# Side-chain replacements in a nanobody designed against a PemK/MazF family toxin

The starting design was a 120-residue nanobody, modelled with its CDR3 lying across strands and neighbouring loops of a bacterial PemK/MazF family toxin from a type II toxin-antitoxin system. All structures and changes in binding described here were computed, and none was measured in the laboratory.

Target sequence: MNPKPGEVWLVDLGLAAKMRPVVIISRYDPNPPRALVIYVPVTTQYRGSAYEVVLPKFPFLQEGSVANVQGLGSIPSVRLERKLGELSDEVMFNIKQALVFALDLEVDIQQDGSPDADA

Starting nanobody: DVQLVESGGGLVQAGGSLGLSCAASGTIASKYDMGWYRQAPGKQREMVATSYSSGVLEYADSAKGRFTISRDNAKNTVYLQMNSLKPEDTAVYYCNYFYFEEDAEAKDYWGQGTQVTVSS

Folding the sequences together gives this model.
Amino acid sequence: MNPKPGEVWLVDLGLAAKMRPVVIISRYDPNPPRALVIYVPVTTQYRGSAYEVVLPKFPFLQEGSVANVQGLGSIPSVRLERKLGELSDEVMFNIKQALVFALDLEVDIQQDGSPDADA
Amino acid sequence: DVQLVESGGGLVQAGGSLGLSCAASGTIASKYDMGWYRQAPGKQREMVATSYSSGVLEYADSAKGRFTISRDNAKNTVYLQMNSLKPEDTAVYYCNYFYFEEDAEAKDYWGQGTQVTVSS
């Protein structure tokens, strides 16, 4: 039950038992200090904002899906019901860029060992 | 509610074949992703094959080239043809019908499971 960043999971985020796809953004940790995962929800409600990353077409998501980093949250890992699929490193980089914006961070994310990659 | 009726499990020798089927009632099959999952003792449940409502098929690496998923929307039925069976395919096999829309309750139906045992 230790998901990797970039995995897309179906989770129950509310009391109404409504399921939503989420992108796992927390690092992989085989021995986490708490049984929590950090996620960004996936939605088809595109607003055209800098908080949203348009996702490519995947068979496990509805067409027109976006990752909405404004919905950033954490949940107990036991709430992860099933893995739907995985996002590419390119899409994950875009989500991380949107998180930098959404969290008002003053950081340089070029410390990935590929400072001038074609991302 | 959707009711799933599975058939086709059993005991088979290595190298043999088995066909599974799972019929659903009470829903419109064309909306659903239909799939087969399996769980071996002491292991987590894993996807074996999925027929997405779009028509796209996906297989686990362990199933590629040996297993074939198909669906019949008119009969509301999903099939799994398993060929060249190996002892490591021994597991309980579950069918799954899955559908969701944003802001609605997801529909995630599972069969009771059928045992597949592959002897050497």

Residues are numbered sequentially along each chain, not by an antibody scheme. Two target arginines drew most of the polar contacts: Arg20 formed salt bridges with binder Glu102 and Asp103, while Arg82 paired with binder Asp108 and hydrogen-bonded to Tyr37 and Asn96. The binder's Phe98, Phe100 and Ala106 supplied nonpolar packing from CDR3, and its Tyr52 and Val56, in CDR2, rested on the target loop containing Pro59. Each mutant was built on the best design so far, called the reference, and compared with it.

(1) Binder Tyr52, which lay against target Pro59 and Phe60, was changed to Phe, and Glu102 to Asp. The glutamate had paired with target Arg20 and hydrogen-bonded to Thr43 and Thr44. Carrying these replacements, the binder formed a predicted interaction far weaker than that of the reference. No reliable pose emerged. A shorter acid may not have spanned the same partners, although the missing tyrosine hydroxyl could also have mattered.

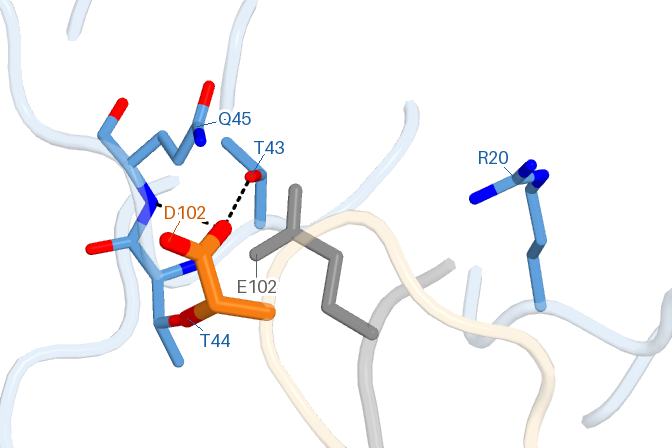
Glu102 to Asp beside target Arg20, Thr43 and Thr44, with the old side chain gray, the new one orange and target residues blue. Here and below, any dashes link polar atoms that lie close in one sampled model; only those that persist from model to model count as bonds in the text.

(2) The replacements Asn96 to Trp and Asp103 to Val removed a hydrogen bond donor or acceptor at target Arg82 and a salt-bridge partner of target Arg20, respectively. The binder bearing them was predicted to engage the target far less tightly than the reference did, and could not be placed with confidence. Hydrophobic side chains are plausibly poor substitutes beside charged guanidinium groups.

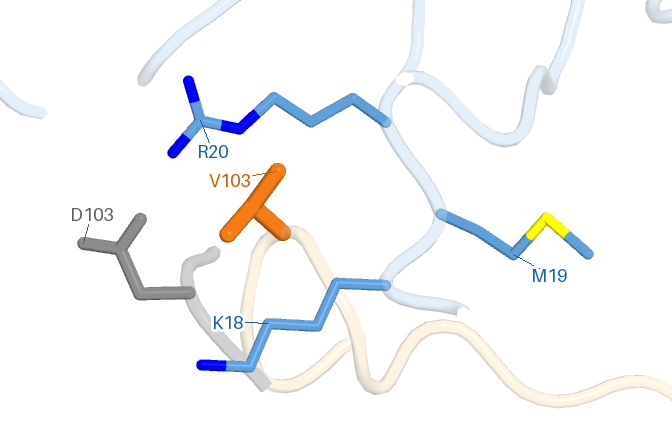
Asp103 to Val, overlaid on the reference pose, near target Lys18, Met19 and Arg20.

(3) Asp103 to Gln was combined with Asp108 to Phe, altering acids that had paired with target Arg20 and Arg82. In this mutant, interaction was computed to be strongly disfavoured, and the binding geometry was uncertain. Glutamine can form hydrogen bonds, but neither new residue could offset an arginine's charge.

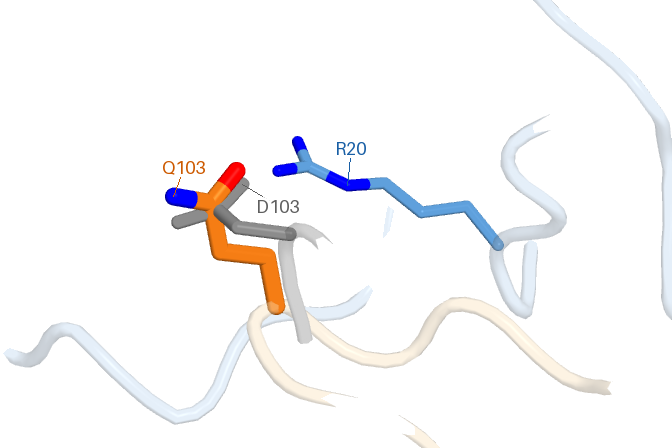
Asp103 to Gln, overlaid on the reference pose, beside target Arg20.

(4) Tyr52 was changed to Pro and Phe98 to Trp. The former had covered target Pro59 and Phe60, and the latter target Leu10, Arg82 and Leu84. The mutant engaged the target much less strongly than the reference in the prediction, with no dependable pose. Proline may have distorted CDR2, or the larger indole may have crowded the target's strands.

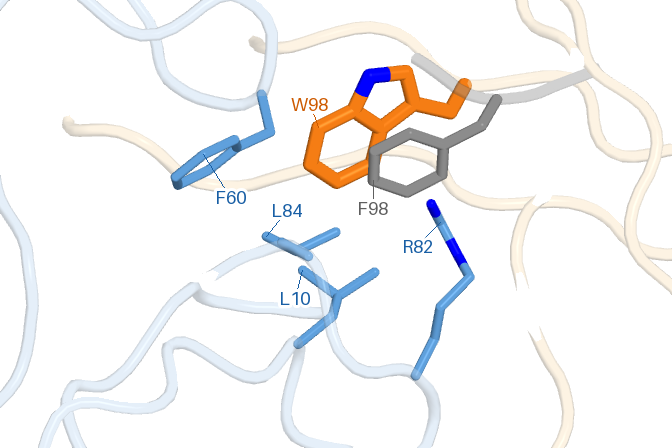
Phe98 to Trp among target Leu10, Phe60, Arg82 and Leu84.

(5) Tyr52 to Gln took the ring from the target's Pro59 loop, while Asp108 to Tyr took the acid from target Arg82. Carrying both, the nanobody was expected to be a far weaker binder than the reference. Its position was unresolved, so the likely costs of lost ring packing and lost charge pairing could not be separated.

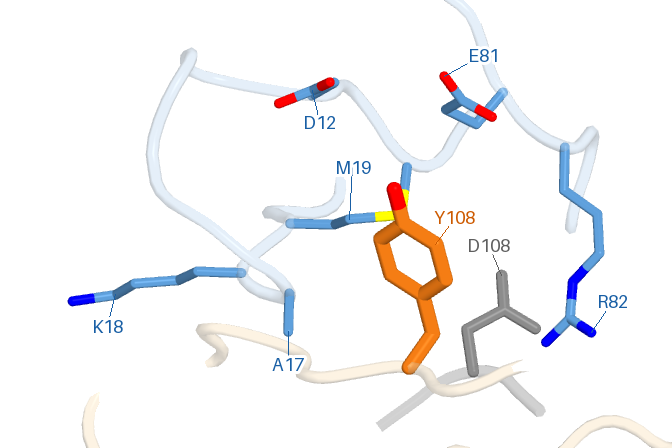
Asp108 to Tyr near target Met19, Glu81 and Arg82.

(6) Asp103, a partner of target Arg20, was changed to Ser, and Ala106, which touched target Met19, to Pro. With these replacements, the modelled interaction was much weaker than that of the reference, and no trustworthy complex formed. Serine lacks the charge for a salt bridge, and proline may have restricted the CDR3 backbone.

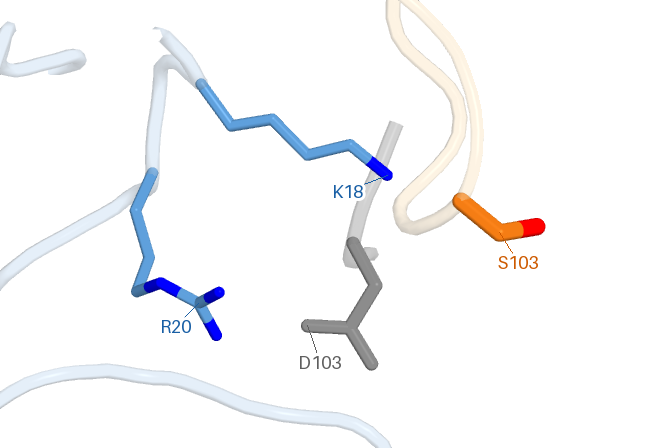
Asp103 to Ser beside target Lys18 and Arg20.

(7) Glu101 to Pro altered a residue that only grazed target Gln62, and Asp108 to Thr altered the salt-bridge partner of target Arg82. The binder bearing this pair was predicted to hold the target far less tightly than the reference did. Its placement was unreliable. Loss of the charge is a likely cause, but proline can disturb a loop even from a position with little contact.

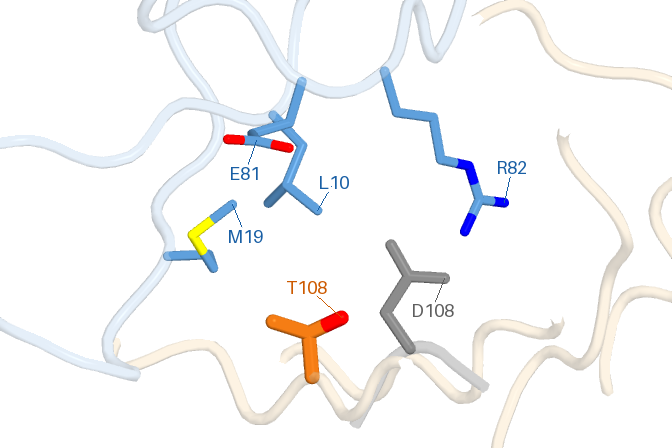
Asp108 to Thr near target Leu10, Met19 and Arg82.

(8) Tyr52, over target Pro59 and Phe60, became His, and Phe98, over target Leu10, Arg82 and Leu84, became Asn. Under these replacements, predicted interaction was heavily disfavoured, with no settled pose. Both side chains became smaller and more polar, which probably suited these largely nonpolar surfaces poorly.

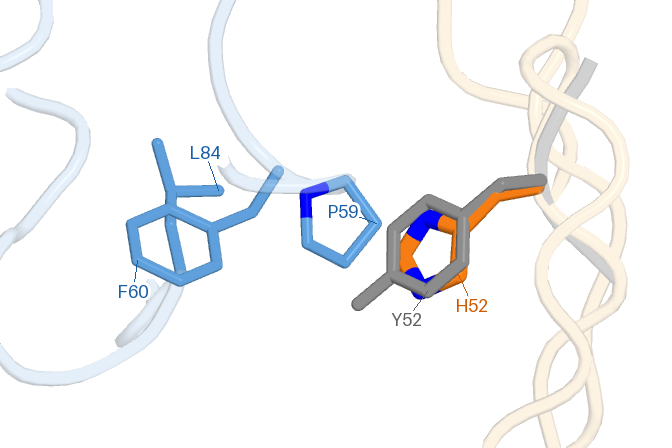
Tyr52 to His, overlaid on the reference pose, near target Pro59, Phe60 and Leu84.

(9) Glu105, in marginal contact with target Ala17 and Lys18, was changed to Thr, and Asp108, paired with target Arg82, to Arg. This mutant was computed to engage the target far less strongly than the reference did. No credible arrangement was found. The charge reversal at position 108 would be expected to turn attraction to Arg82 into repulsion.

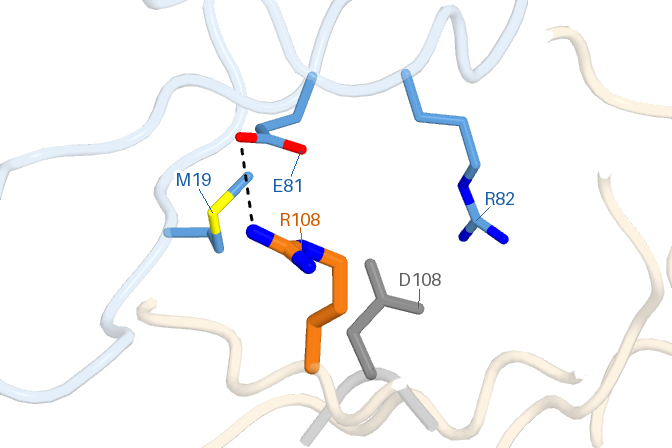
Asp108 to Arg near target Met19, Glu81 and Arg82.

(10) Glu102 to Leu was paired with Asp108 to Tyr. The glutamate had contacted target Arg20, Thr43 and Thr44, and the aspartate target Arg82. Carrying these changes, the nanobody was probably a much weaker binder than the reference, as judged by a prediction that left its pose in doubt. Removing an acid from each arginine may have undermined both polar anchors.

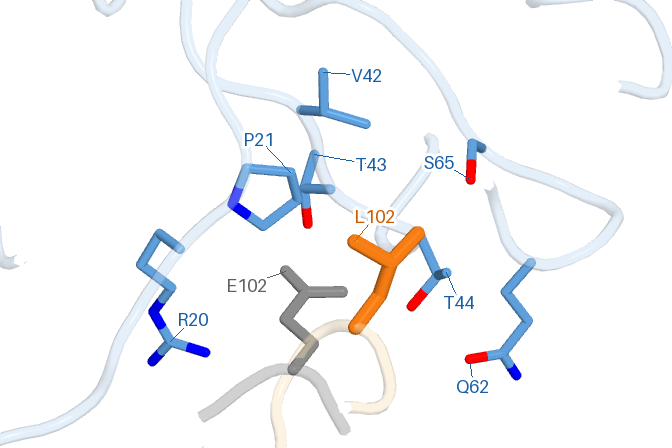
Glu102 to Leu among target Arg20, Thr43, Thr44 and Gln62.

(11) Asp103 to Ser and Asp108 to Tyr were combined, at the positions bridging to target Arg20 and Arg82. The binder's computed interaction was far weaker than that of the reference, again without a secure pose. Hydroxyl groups apparently could not stand in for both carboxylates. The starting design remained the reference.

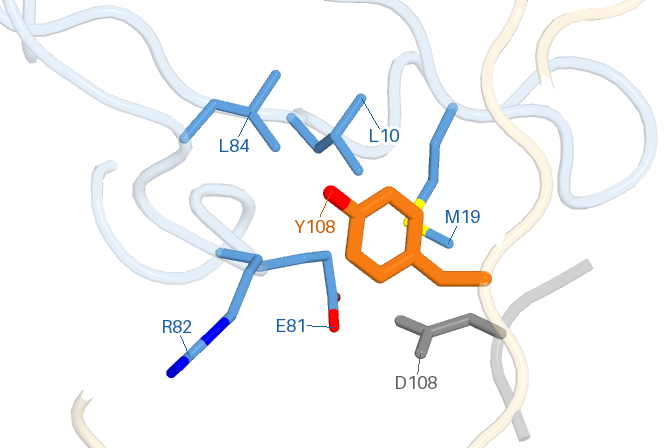
Asp108 to Tyr near target Leu10, Met19, Arg82 and Leu84.

(12) Phe100, which lay on target Pro21, was changed to Tyr, and Ala106, which lay on target Met19, to Val. The binder bearing them was predicted to engage the target far more tightly than the reference did, and became the new reference. Tyr100 kept Pro21, reached target Leu61 and Gln62, and hydrogen-bonded to the backbone of target Phe60. Val106 packed against target Leu10 and Met19, and its backbone hydrogen-bonded to that of Met19. Elsewhere, binder Glu105 gained a salt bridge to Arg20, while Phe98 lost its packing on Arg82. The added hydroxyl and branched side chain probably seated CDR3 more firmly, though their separate contributions were unknown.

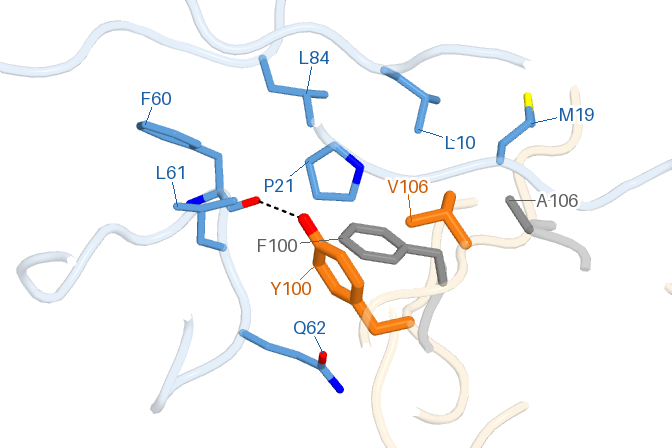
Phe100 to Tyr and Ala106 to Val against target Leu10, Met19, Pro21, Phe60, Leu61 and Gln62.

(13) Asn96, hydrogen-bonded to target Arg82, became Val, and Tyr100, lying among target Pro21, Phe60, Leu61 and Gln62, became Asp. In this mutant, modelled interaction was strongly disfavoured and the pose could not be trusted. Aspartate would put a charge where a ring had packed, and valine could not reproduce the asparagine's side-chain hydrogen bond.

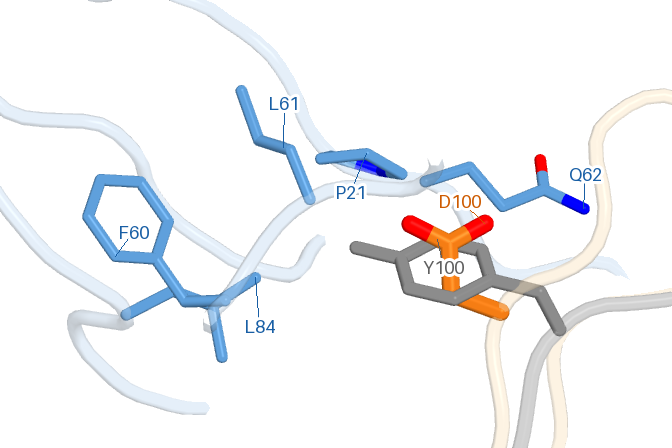
Tyr100 to Asp, overlaid on the reference pose, near target Pro21, Phe60, Leu61 and Gln62.

(14) Glu101, whose backbone hydrogen-bonded to target Gln62, was changed to Asn, and Lys107, which only brushed target Ala17, to Leu. The mutant was predicted to engage the target much less strongly than the reference did, with no well-defined placement. The contacts did not explain this, since neither original side chain had a substantial partner on the target.

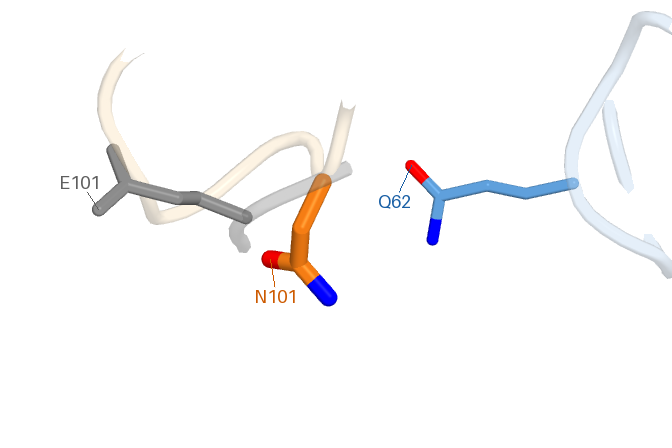
Glu101 to Asn beside target Gln62.

(15) Phe98 to Met altered a residue packed against target Leu10 and Leu84, and Glu105 to Ala altered one that lay on target Lys18 and formed salt bridges with Lys18 and Arg20. Carrying both, the nanobody was predicted to be a stronger binder than the reference, and took its place. Met98 only skimmed target Leu10, Arg82 and Leu84, Ala105 kept just the packing on Lys18, and binder Glu101 lost its backbone bond to Gln62. These sparser contacts did not account for the gain, although relief of crowding in an acid-rich loop is one possibility.

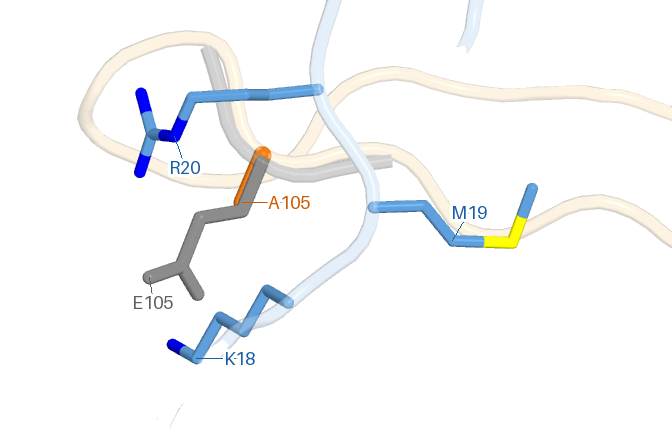
Glu105 to Ala beside target Lys18, Met19 and Arg20.

(16) Glu102, by now without any persistent target contact, became Asp, and Ala104, which touched target Thr43, became Leu. With these replacements, the predicted interaction roughly matched that of the reference, which was retained. Asp102 merely grazed target Arg20, whereas Leu104 packed among target Pro21, Val42, Thr43, Thr44 and Gln62. Binder Asp103 gained hydrogen bonds to Thr44, but Asp108 lost its packing on target Leu10. There was evidently room for leucine, yet the wider contact brought no net benefit.

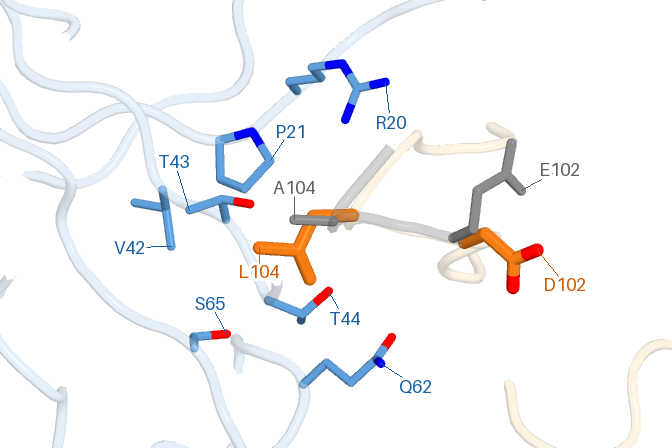
Ala104 to Leu and Glu102 to Asp near target Arg20, Pro21, Val42, Thr43 and Thr44.

(17) Ala104 to Leu, at target Thr43, was combined with Asp103 to Val. In the reference, Asp103 held target Arg20 by a salt bridge and a backbone hydrogen bond, hydrogen-bonded to Thr43 and lay against Gln45. The binder bearing this pair was computed to engage the target far less tightly than the reference did. Val103 kept only the Gln45 contact, while Leu104 packed as before and Asp108 again lost Leu10. Because the leucine had been tolerated in mutant 16, loss of the aspartate's polar network was the likely cause.

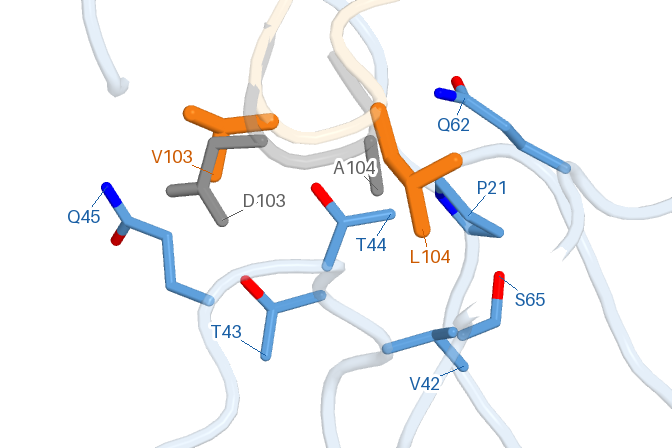
Ala104 to Leu and Asp103 to Val near target Pro21, Thr43, Thr44 and Gln45.

(18) Glu101, at the fringe of target Lys18 and Gln62, was changed to Gly, alongside Ala104 to Leu at target Thr43. Under these replacements, predicted interaction was essentially unaffected, and the reference was kept. Gly101 only brushed Gln62, and the changes around binder Leu104, Asp103 and Asp108 repeated those of mutant 16. The Glu101 side chain thus appeared dispensable in this setting.

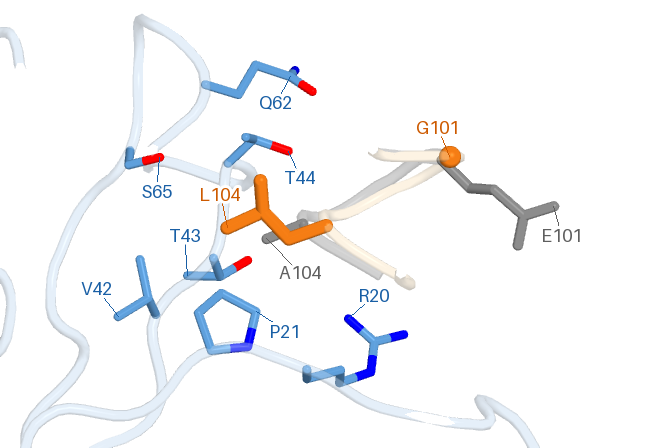
Ala104 to Leu and Glu101 to Gly near target Pro21, Val42, Thr43 and Gln62.

(19) Tyr100 was changed to Asn and Ala104 to His. The tyrosine had packed on target Pro21, Leu61 and Gln62 and bonded to the Phe60 backbone, while the alanine had touched target Thr43. The mutant was modelled as engaging the target far less strongly than the reference did. Asn100 retained only Gln62. His104 spread over target Pro21, Val42, Thr43, Leu61 and Gln62 and hydrogen-bonded to Ser65, and binder Asp103 gained a bond to the target's Thr44 backbone. These additions probably could not make up for the tyrosine, although the histidine may have carried a cost of its own.

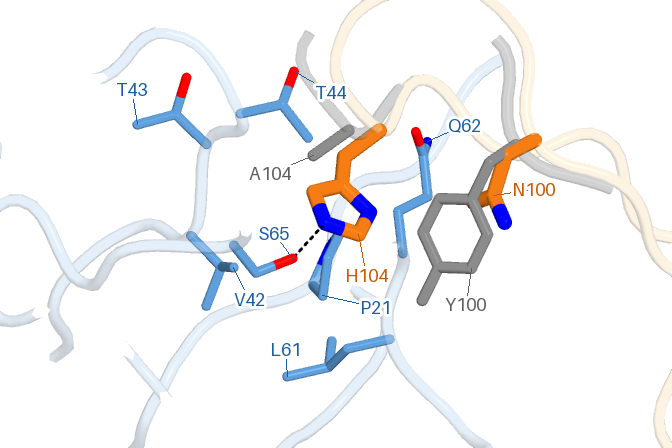
Ala104 to His and Tyr100 to Asn near target Pro21, Thr43, Leu61, Gln62 and Ser65.

The best design overall was mutant 15, which carried Phe98 to Met, Phe100 to Tyr, Glu105 to Ala and Ala106 to Val. Its interface was modelled with confidence, and its predicted binding was far stronger than that of the starting design.

Final nanobody: DVQLVESGGGLVQAGGSLGLSCAASGTIASKYDMGWYRQAPGKQREMVATSYSSGVLEYADSAKGRFTISRDNAKNTVYLQMNSLKPEDTAVYYCNYMYYEEDAAVKDYWGQGTQVTVSS

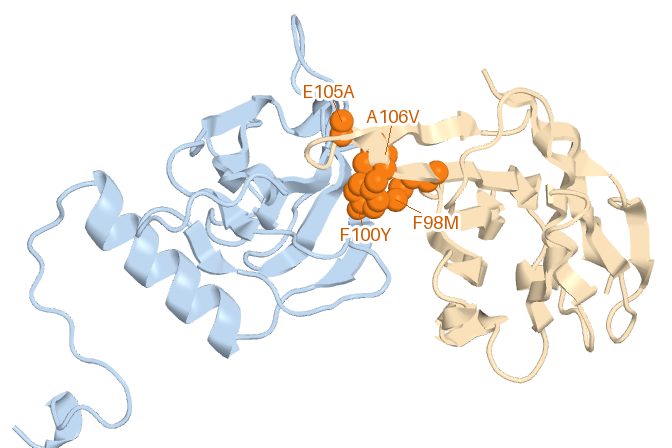
The final complex, with the target pale blue, the binder pale orange and the side chains that differ from the start as orange spheres.

Because all replacements were made in pairs, the preferences of individual positions remain inferences. The predictions favoured an acid facing each of the target's two key arginines: binder Asp103 at Arg20 and Thr43, and Asp108 at Arg82, supported by hydrogen bonds from Tyr37 and Asn96 and packing from Trp110. They also favoured Tyr100, with a ring for target Pro21, Leu61 and Gln62 and a hydroxyl able to reach the Phe60 backbone, together with a compact hydrophobic residue, Val106, against target Leu10 and Met19. Tyr52 and Val56 covered the target's Pro59 loop, and no mutant that altered Tyr52 fared well.

Binder positions 98 and 105 did well as Met and Ala, and positions 101, 102 and 104 tolerated some change in the final background, though the extra packing of Leu104 gave no predicted gain. The predictions argued against neutralising Asp103 or Asp108, reversing the charge at 108, exchanging Tyr100 for a short polar residue, or making position 96 hydrophobic. Every mutant that introduced proline into a binding loop was also predicted to bind far more weakly.